# Fitting a helical minibinder to a Spiroplasma DNA repair protein

Oily side chains gain from being buried, while charged ones pay to leave water unless they find a partner. A binder for this site on a Spiroplasma DNA repair protein has to manage both, since the surface mixes aromatic and aliphatic groups with acids and bases. All structures and binding changes here come from computation, not from experiment.

Target sequence, possibly a single domain: MKVIFHIDMNSFFASCHQVANPHLQGKPLVVANSSRRAVVTTANYEARQLGINSSMPLYKAKEICHHLEIVKQDFDLYVDFAQKLFDFNW

Starting 93-residue minibinder: HMSKKELARKAFRTLVIIAMVYNMAKQAETEEAKEVYEEEIEQLKKRLRELVRELKRMAGDDDDDDADFLLLGNPENYKAFLQFMEFLKRLAQ

Predicted starting complex, target first:
Amino acid sequence: MKVIFHIDMNSFFASCHQVANPHLQGKPLVVANSSRRAVVTTANYEARQLGINSSMPLYKAKEICHHLEIVKQDFDLYVDFAQKLFDFNW
Amino acid sequence: HMSKKELARKAFRTLVIIAMVYNMAKQAETEEAKEVYEEEIEQLKKRLRELVRELKRMAGDDDDDDADFLLLGNPENYKAFLQFMEFLKRLAQ
Repeated sequence: MKVIFHIDMNSFFASCHQVANPHLQGKPLVVANSSRRAVVTTANYEARQLGINSSMPLYKAKEICHHLEIVKQDFDLYVDFAQKLFDFNW
Repeated sequence: HMSKKELARKAFRTLVIIAMVYNMAKQAETEEAKEVYEEEIEQLKKRLRELVRELKRMAGDDDDDDADFLLLGNPENYKAFLQFMEFLKRLAQ
């Protein structure tokens, strides 16, 4: 259980999306939260090479790369992966 | 209309999500990002309170004393997390 508190969320979220949708591999990709002031949660390698970083406001990332692949945070997906990896007793 | 087991599962998943977002807030590189994550945590806590209230109603558990304890905003408290998980399991049976 302590593993949840120590997961590197930047690596985990993007990996979940790329496993679920392999067509996202090799493209500039960000995971963004769904709030009114959306920020980049994770930027993959290709996006980081363009100067897009975590914590960056989403609107700035879009200005840097008009063809940026943007996926919204999908916590149901992340919890499903975490349950399989960490064997929560539910 | 959800069963007690489905409600308890959703409540547990919401608690896990709160822990994930709390971790993101701790790692946020800007104050703006931290504020966004903290706002999301507050919305998730509100959702968790609603789920637990409904689960208690369905389970016949009208003891309100546990609700404030179970809605703690500190996901680093591993002991409280485990107690909440066991509480949800009990209600879902």

The starting design is the first lead, and each variant is built on and compared with the current lead.

## M24W

M24W is predicted to weaken binding. The binder's Met24, in helix 1, lies against target Met9, Phe13 and Thr41, and with tryptophan there the complex cannot be modelled reliably. A rigid indole may be too bulky for a space that suits flexible methionine.

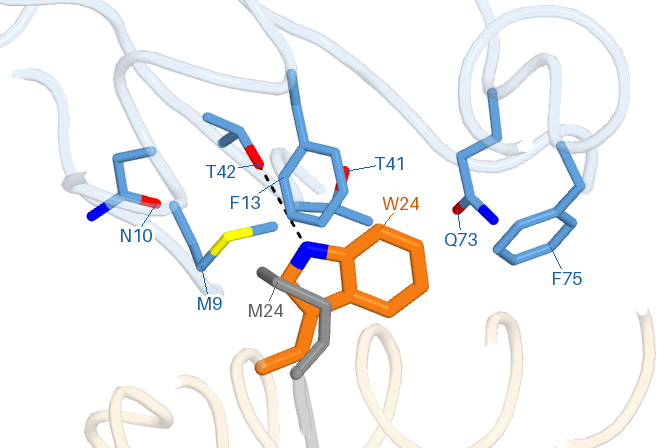
M24W near target Met9, Phe13 and Thr41, with the old side chain gray, the new one orange and target residues blue. Throughout, dashed lines are the polar contacts of just the one model drawn; the text counts only contacts that most of the models share.

## A19D/N23Y/M24E

A19D/N23Y/M24E is expected to hurt. In helix 1, Ala19 grazes target Ile4 and Phe5, while Asn23 touches Met9 and hydrogen-bonds to the Phe5 backbone. The variant's placement is uncertain. Acids at 19 and 24 would face largely nonpolar surroundings, though no single substitution can be blamed.

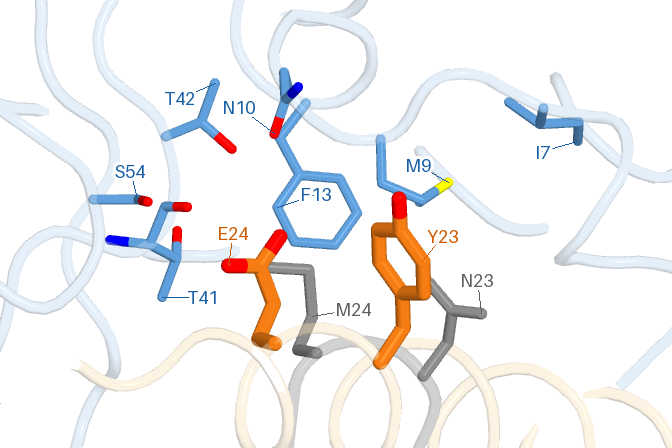
N23Y and M24E near target Met9, Asn10 and Phe13.

## R13M/M20L/E29F

The prediction for R13M/M20L/E29F is weaker binding. In the lead, Arg13 forms salt bridges with target Asp76 and Asp80, Met20 nestles among Met9, Phe75, Tyr78 and Val79, and the backbone of loop residue Glu29 hydrogen-bonds to Ser55. No dependable structure emerges to show which change matters.

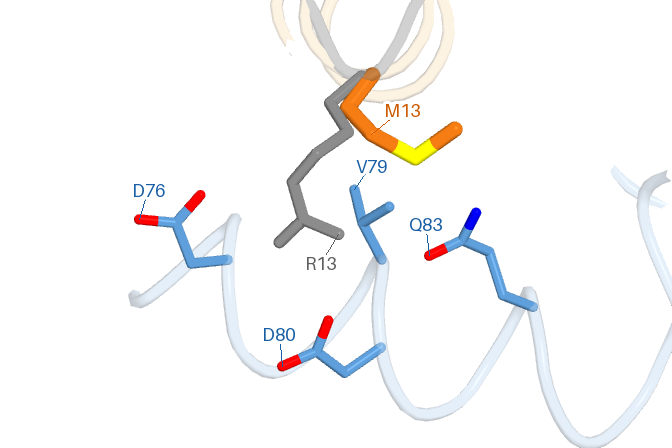
R13M, overlaid on the lead's pose, near target Asp76, Val79 and Asp80.

## F12L/R13Y/A19P

F12L/R13Y/A19P is also predicted to weaken binding. It removes the binder's Phe12 ring from target Phe88 and Trp90, along with the charge of Arg13. The binding mode is unresolved, but proline in the middle of helix 1 could disrupt its backbone hydrogen bonds.

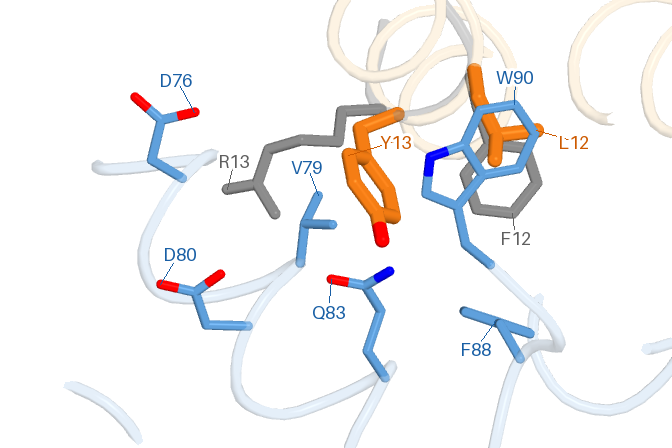
R13Y and F12L, overlaid on the lead's pose, near target Asp76, Asp80, Phe88 and Trp90.

## E40R/F81M/L88Y

Binding is expected to suffer with E40R/F81M/L88Y. The binder's Glu40, in helix 2, hydrogen-bonds to target Gln73. In helix 3, Phe81 covers target Met1 and Phe5, and Leu88 meets Trp90. With no trustworthy model, the charge reversal cannot be separated from the changes in shape.

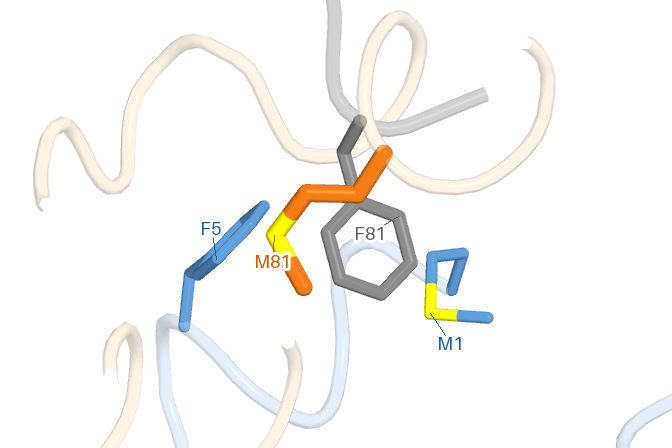
F81M, overlaid on the lead's pose, near target Met1 and Phe5.

## R13V

R13V leaves predicted binding about the same. Valine gives up arginine's salt bridges and hydrogen bonds and instead rests against target Val79, Ala82 and Gln83. The binder shifts, gaining contacts such as Met20 with target Phe12 and losing others, including Val16 with Val79. New packing may offset the lost polar bonds, so arginine appears replaceable. The lead retains it.

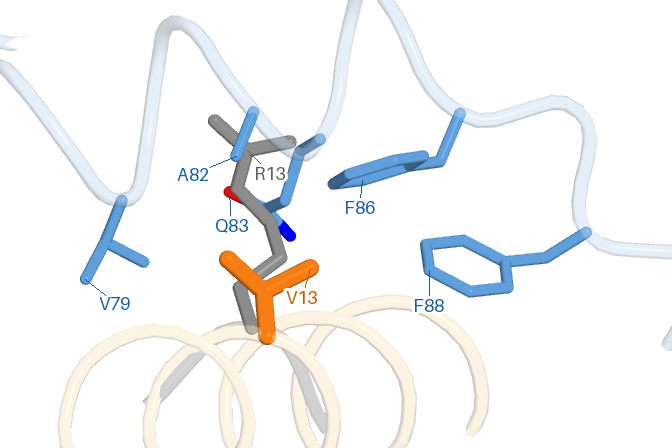
R13V, with the old binder overlaid on the new pose, near target Val79, Ala82 and Gln83.

## K89E

K89E is expected to make little difference. The binder's Lys89, near the end of helix 3, leans on target Trp90, whereas glutamate finds no lasting partner. Met24 also loses touch with target Met9. The lysine contact seems dispensable, and the lead is unchanged.

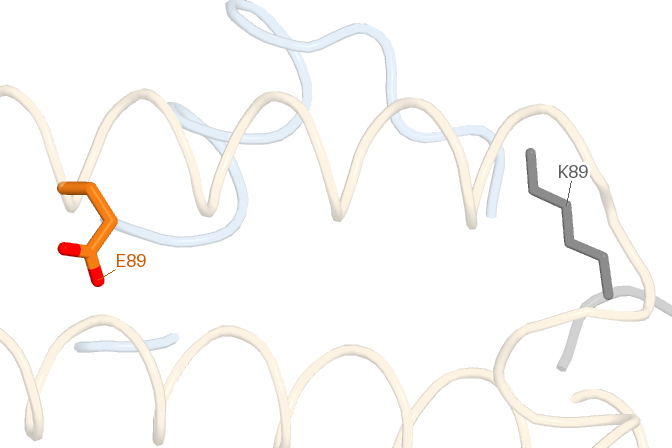
K89E, with the old binder overlaid on the new pose and no target residue close enough to draw.

## Y78D

Y78D is predicted to hurt. The binder's Tyr78, in helix 3, spreads over target Met1, Lys2 and Phe5, and the aspartate variant has no convincing docked arrangement. A short carboxylate probably cannot replace the ring's broad surface, even with a lysine nearby.

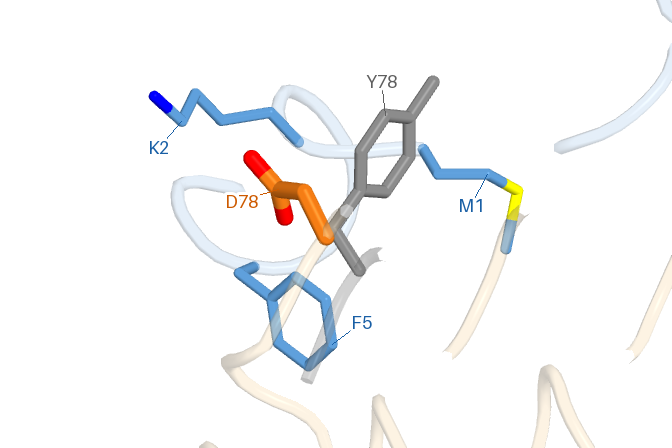
Y78D near target Met1, Lys2 and Phe5.

## R9P/F12H/M24D

Weaker binding is predicted for R9P/F12H/M24D. The binder's Arg9 and Phe12 both lie against target Trp90 in the lead, but the variant's contacts are uncertain. Proline within helix 1 and an acid in Met24's nonpolar niche are both plausible causes.

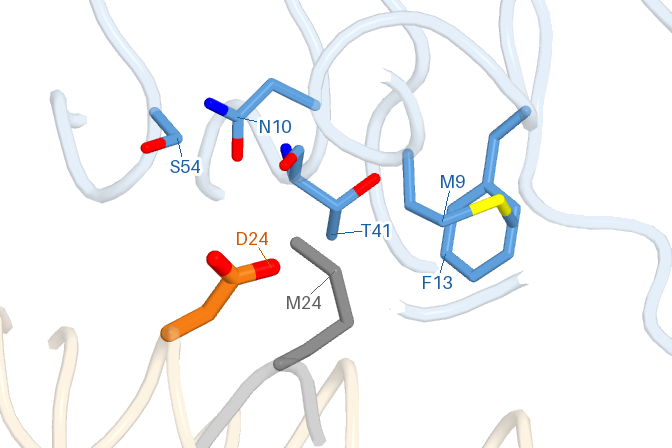
M24D near target Met9, Phe13 and Thr41.

## R9K/E29F/E40L

R9K/E29F/E40L is expected to hurt as well. It alters binder residues that meet target Trp90, Ser55 and Gln73, respectively, and yields no reliable complex. Leucine cannot reproduce Glu40's side-chain hydrogen bond, but its share of the loss is unknown.

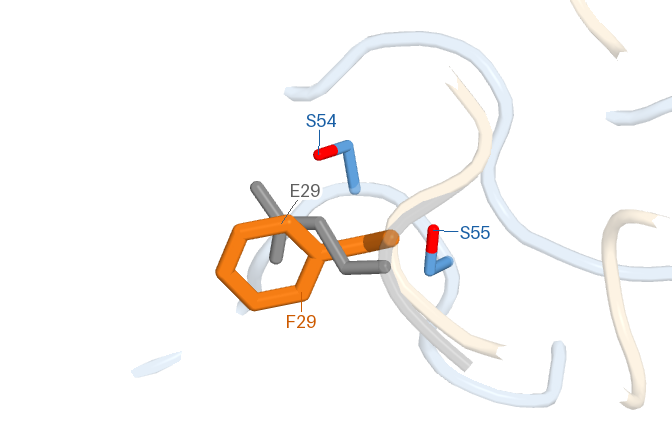
E29F, overlaid on the lead's pose, near target Ser54 and Ser55.

## E32L

E32L is predicted to strengthen binding. The binder's Glu32, in helix 2, has no persistent target contact, while leucine settles against Arg37, Val39 and Pro57. Binder Thr30 also gains a hydrogen bond to the Ser55 backbone, and Tyr37 reaches Thr41. Valine, proline and arginine's hydrocarbon stem apparently offer a surface better suited to leucine than to an acid. This variant becomes the current lead.

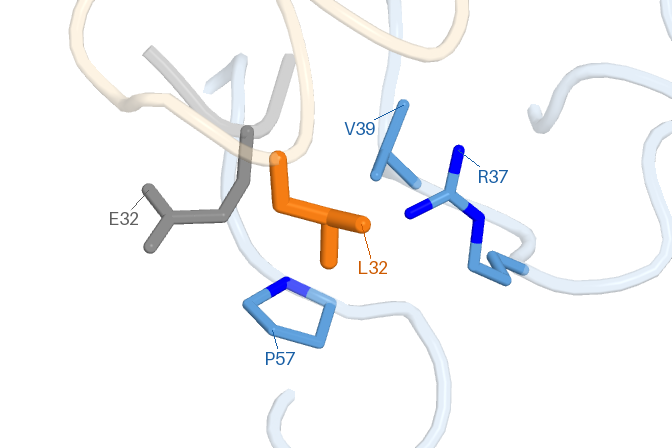
E32L near target Arg37, Val39 and Pro57.

## E29K

E29K is expected to help. The binder's loop keeps its backbone hydrogen bond to target Ser55, and lysine adds packing against that serine. Binder Asn23 also recovers its bond to the target's Phe5 backbone. No salt bridge appears, so the benefit may come from a closer fit. Lys29 is carried forward.

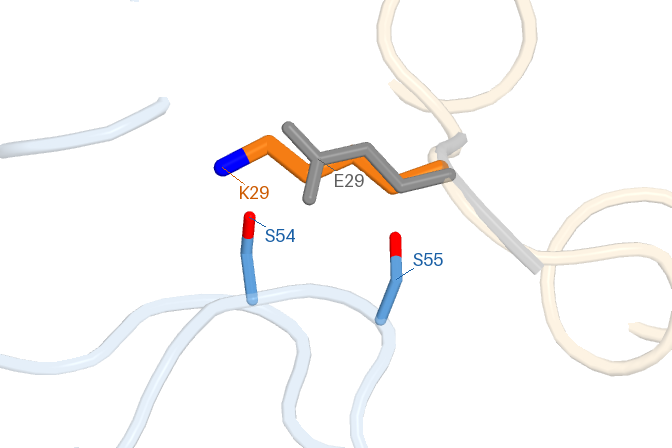
E29K near target Ser54 and Ser55.

## V16I

Predicted binding holds roughly steady with V16I. In helix 1, Val16 touches target Ile4, Val79 and Phe88; isoleucine keeps Ile4 and Val79 but loses Phe88. Elsewhere, binder Glu39 pairs with target Arg37 and Met85 leaves Trp90. The extra carbon seems to offer no net gain, and valine stays.

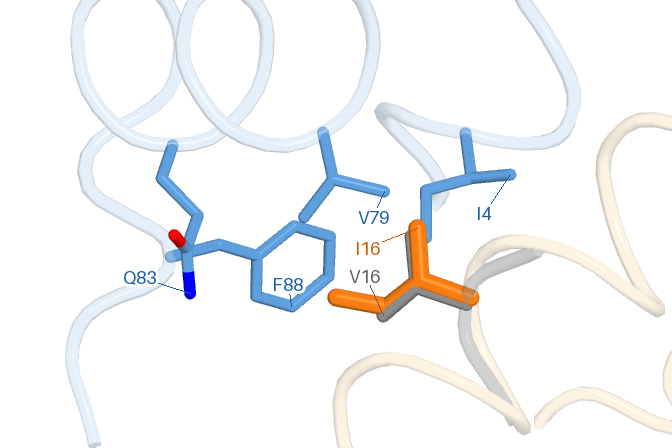
V16I near target Ile4, Val79 and Phe88.

## F81Y

F81Y is expected neither to help nor to hurt. Either ring on the binder covers target Met1 and Phe5, and the added hydroxyl finds no target hydrogen bond. The distant salt bridge between binder Glu39 and target Arg37 appears here too. The lead keeps phenylalanine.

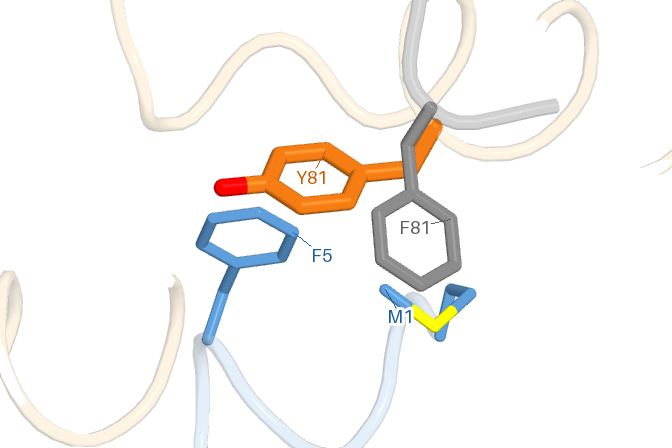
F81Y near target Met1 and Phe5.

## F12Q

With F12Q, predicted binding is essentially unchanged. The binder's Phe12 contacts target Met1, Phe88 and Trp90, while glutamine only brushes Trp90. Binder Ala8 and Arg9 lose Trp90, and Val16 trades Phe88 for it. The ring seems less important than its contacts suggest. This variant is not adopted.

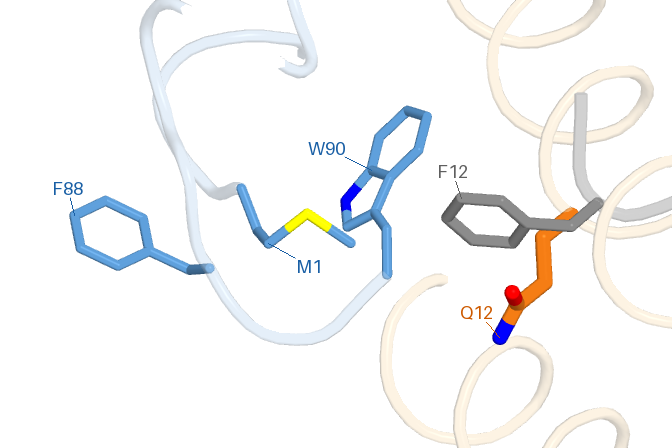
F12Q near target Met1, Phe88 and Trp90.

## K5E/N23K/L44F

K5E/N23K/L44F is predicted to strengthen binding. Early in helix 1, Glu5 hydrogen-bonds to target Trp90, which lysine only skimmed. Lys23 preserves asparagine's contacts with Met9 and the Phe5 backbone. In helix 2, Phe44 reaches target Phe75, where leucine made no regular contact. The added aromatic packing and hydrogen bond could each contribute, and all three substitutions enter the lead.

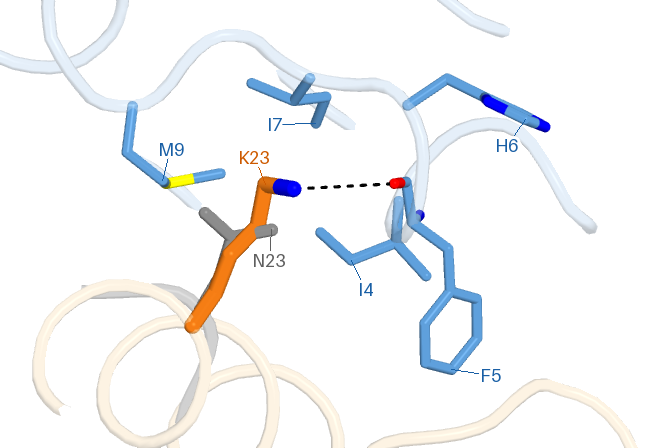
N23K near target Phe5, His6 and Met9.

## F12Q/I17K/L82M

F12Q/I17K/L82M is expected to help. In helix 1, Lys17 keeps isoleucine's packing on target Phe75 and Val79 and adds a salt bridge to Asp76. In helix 3, Met82 lies against target Met1, which leucine hardly reached. Gln12 makes only glancing contact with Trp90, and binder Glu5, Ala8 and Leu88 lose that residue. F12Q alone was neutral in the preceding lead, which points tentatively to Lys17, Met82 or both. All three are kept.

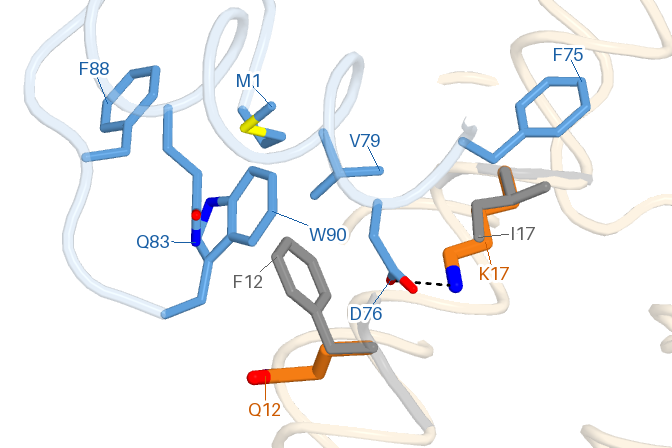
I17K and F12Q near target Phe75, Asp76, Val79 and Trp90.

## The resulting design

The best design carries K5E/F12Q/I17K/N23K/E29K/E32L/L44F/L82M. It is predicted to bind far more strongly than the starting design, with a confidently modelled interface.

Final sequence: HMSKEELARKAQRTLVKIAMVYKMAKQAKTELAKEVYEEEIEQFKKRLRELVRELKRMAGDDDDDDADFLLLGNPENYKAFMQFMEFLKRLAQ

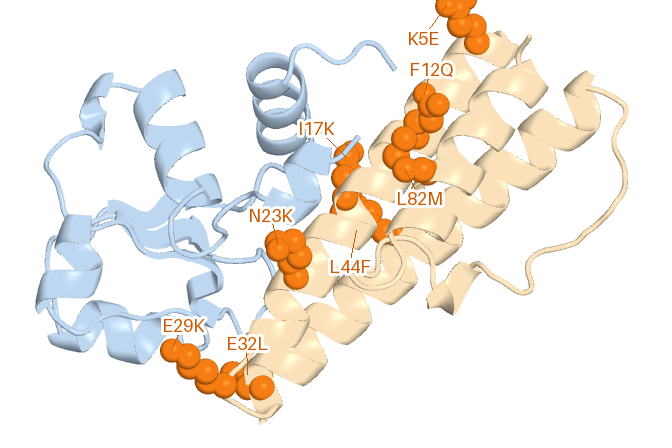
The final complex, with the target pale blue, the binder pale orange and the side chains that differ from the start as orange spheres.

## What this target wants from a binder

The predictions favor nonpolar coverage from all three binder helices. Flexible Met20 and Met24 sit against target Met9 and Phe13, leucine at 32 covers the patch around Val39 and Pro57, and aromatic rings at 78 and 81 lie over Phe5. Phe44 and Met82 extend this coverage, although each is supported only as part of a combination.

Long, charged side chains appear to suit places where their stems can pack, as with Lys29 against target Ser55 and Lys17 across Phe75 and Val79 toward Asp76. Binder Arg13 pairs with the target's acids, but valine does about as well there, and the side chains at 12 and 89 also look replaceable.

The predictions most clearly disfavor tryptophan at binder position 24 and aspartate at 78. Acids at 24, prolines within helix 1, phenylalanine at 29 and replacements for Glu40 also warrant caution, though they appear only alongside other substitutions.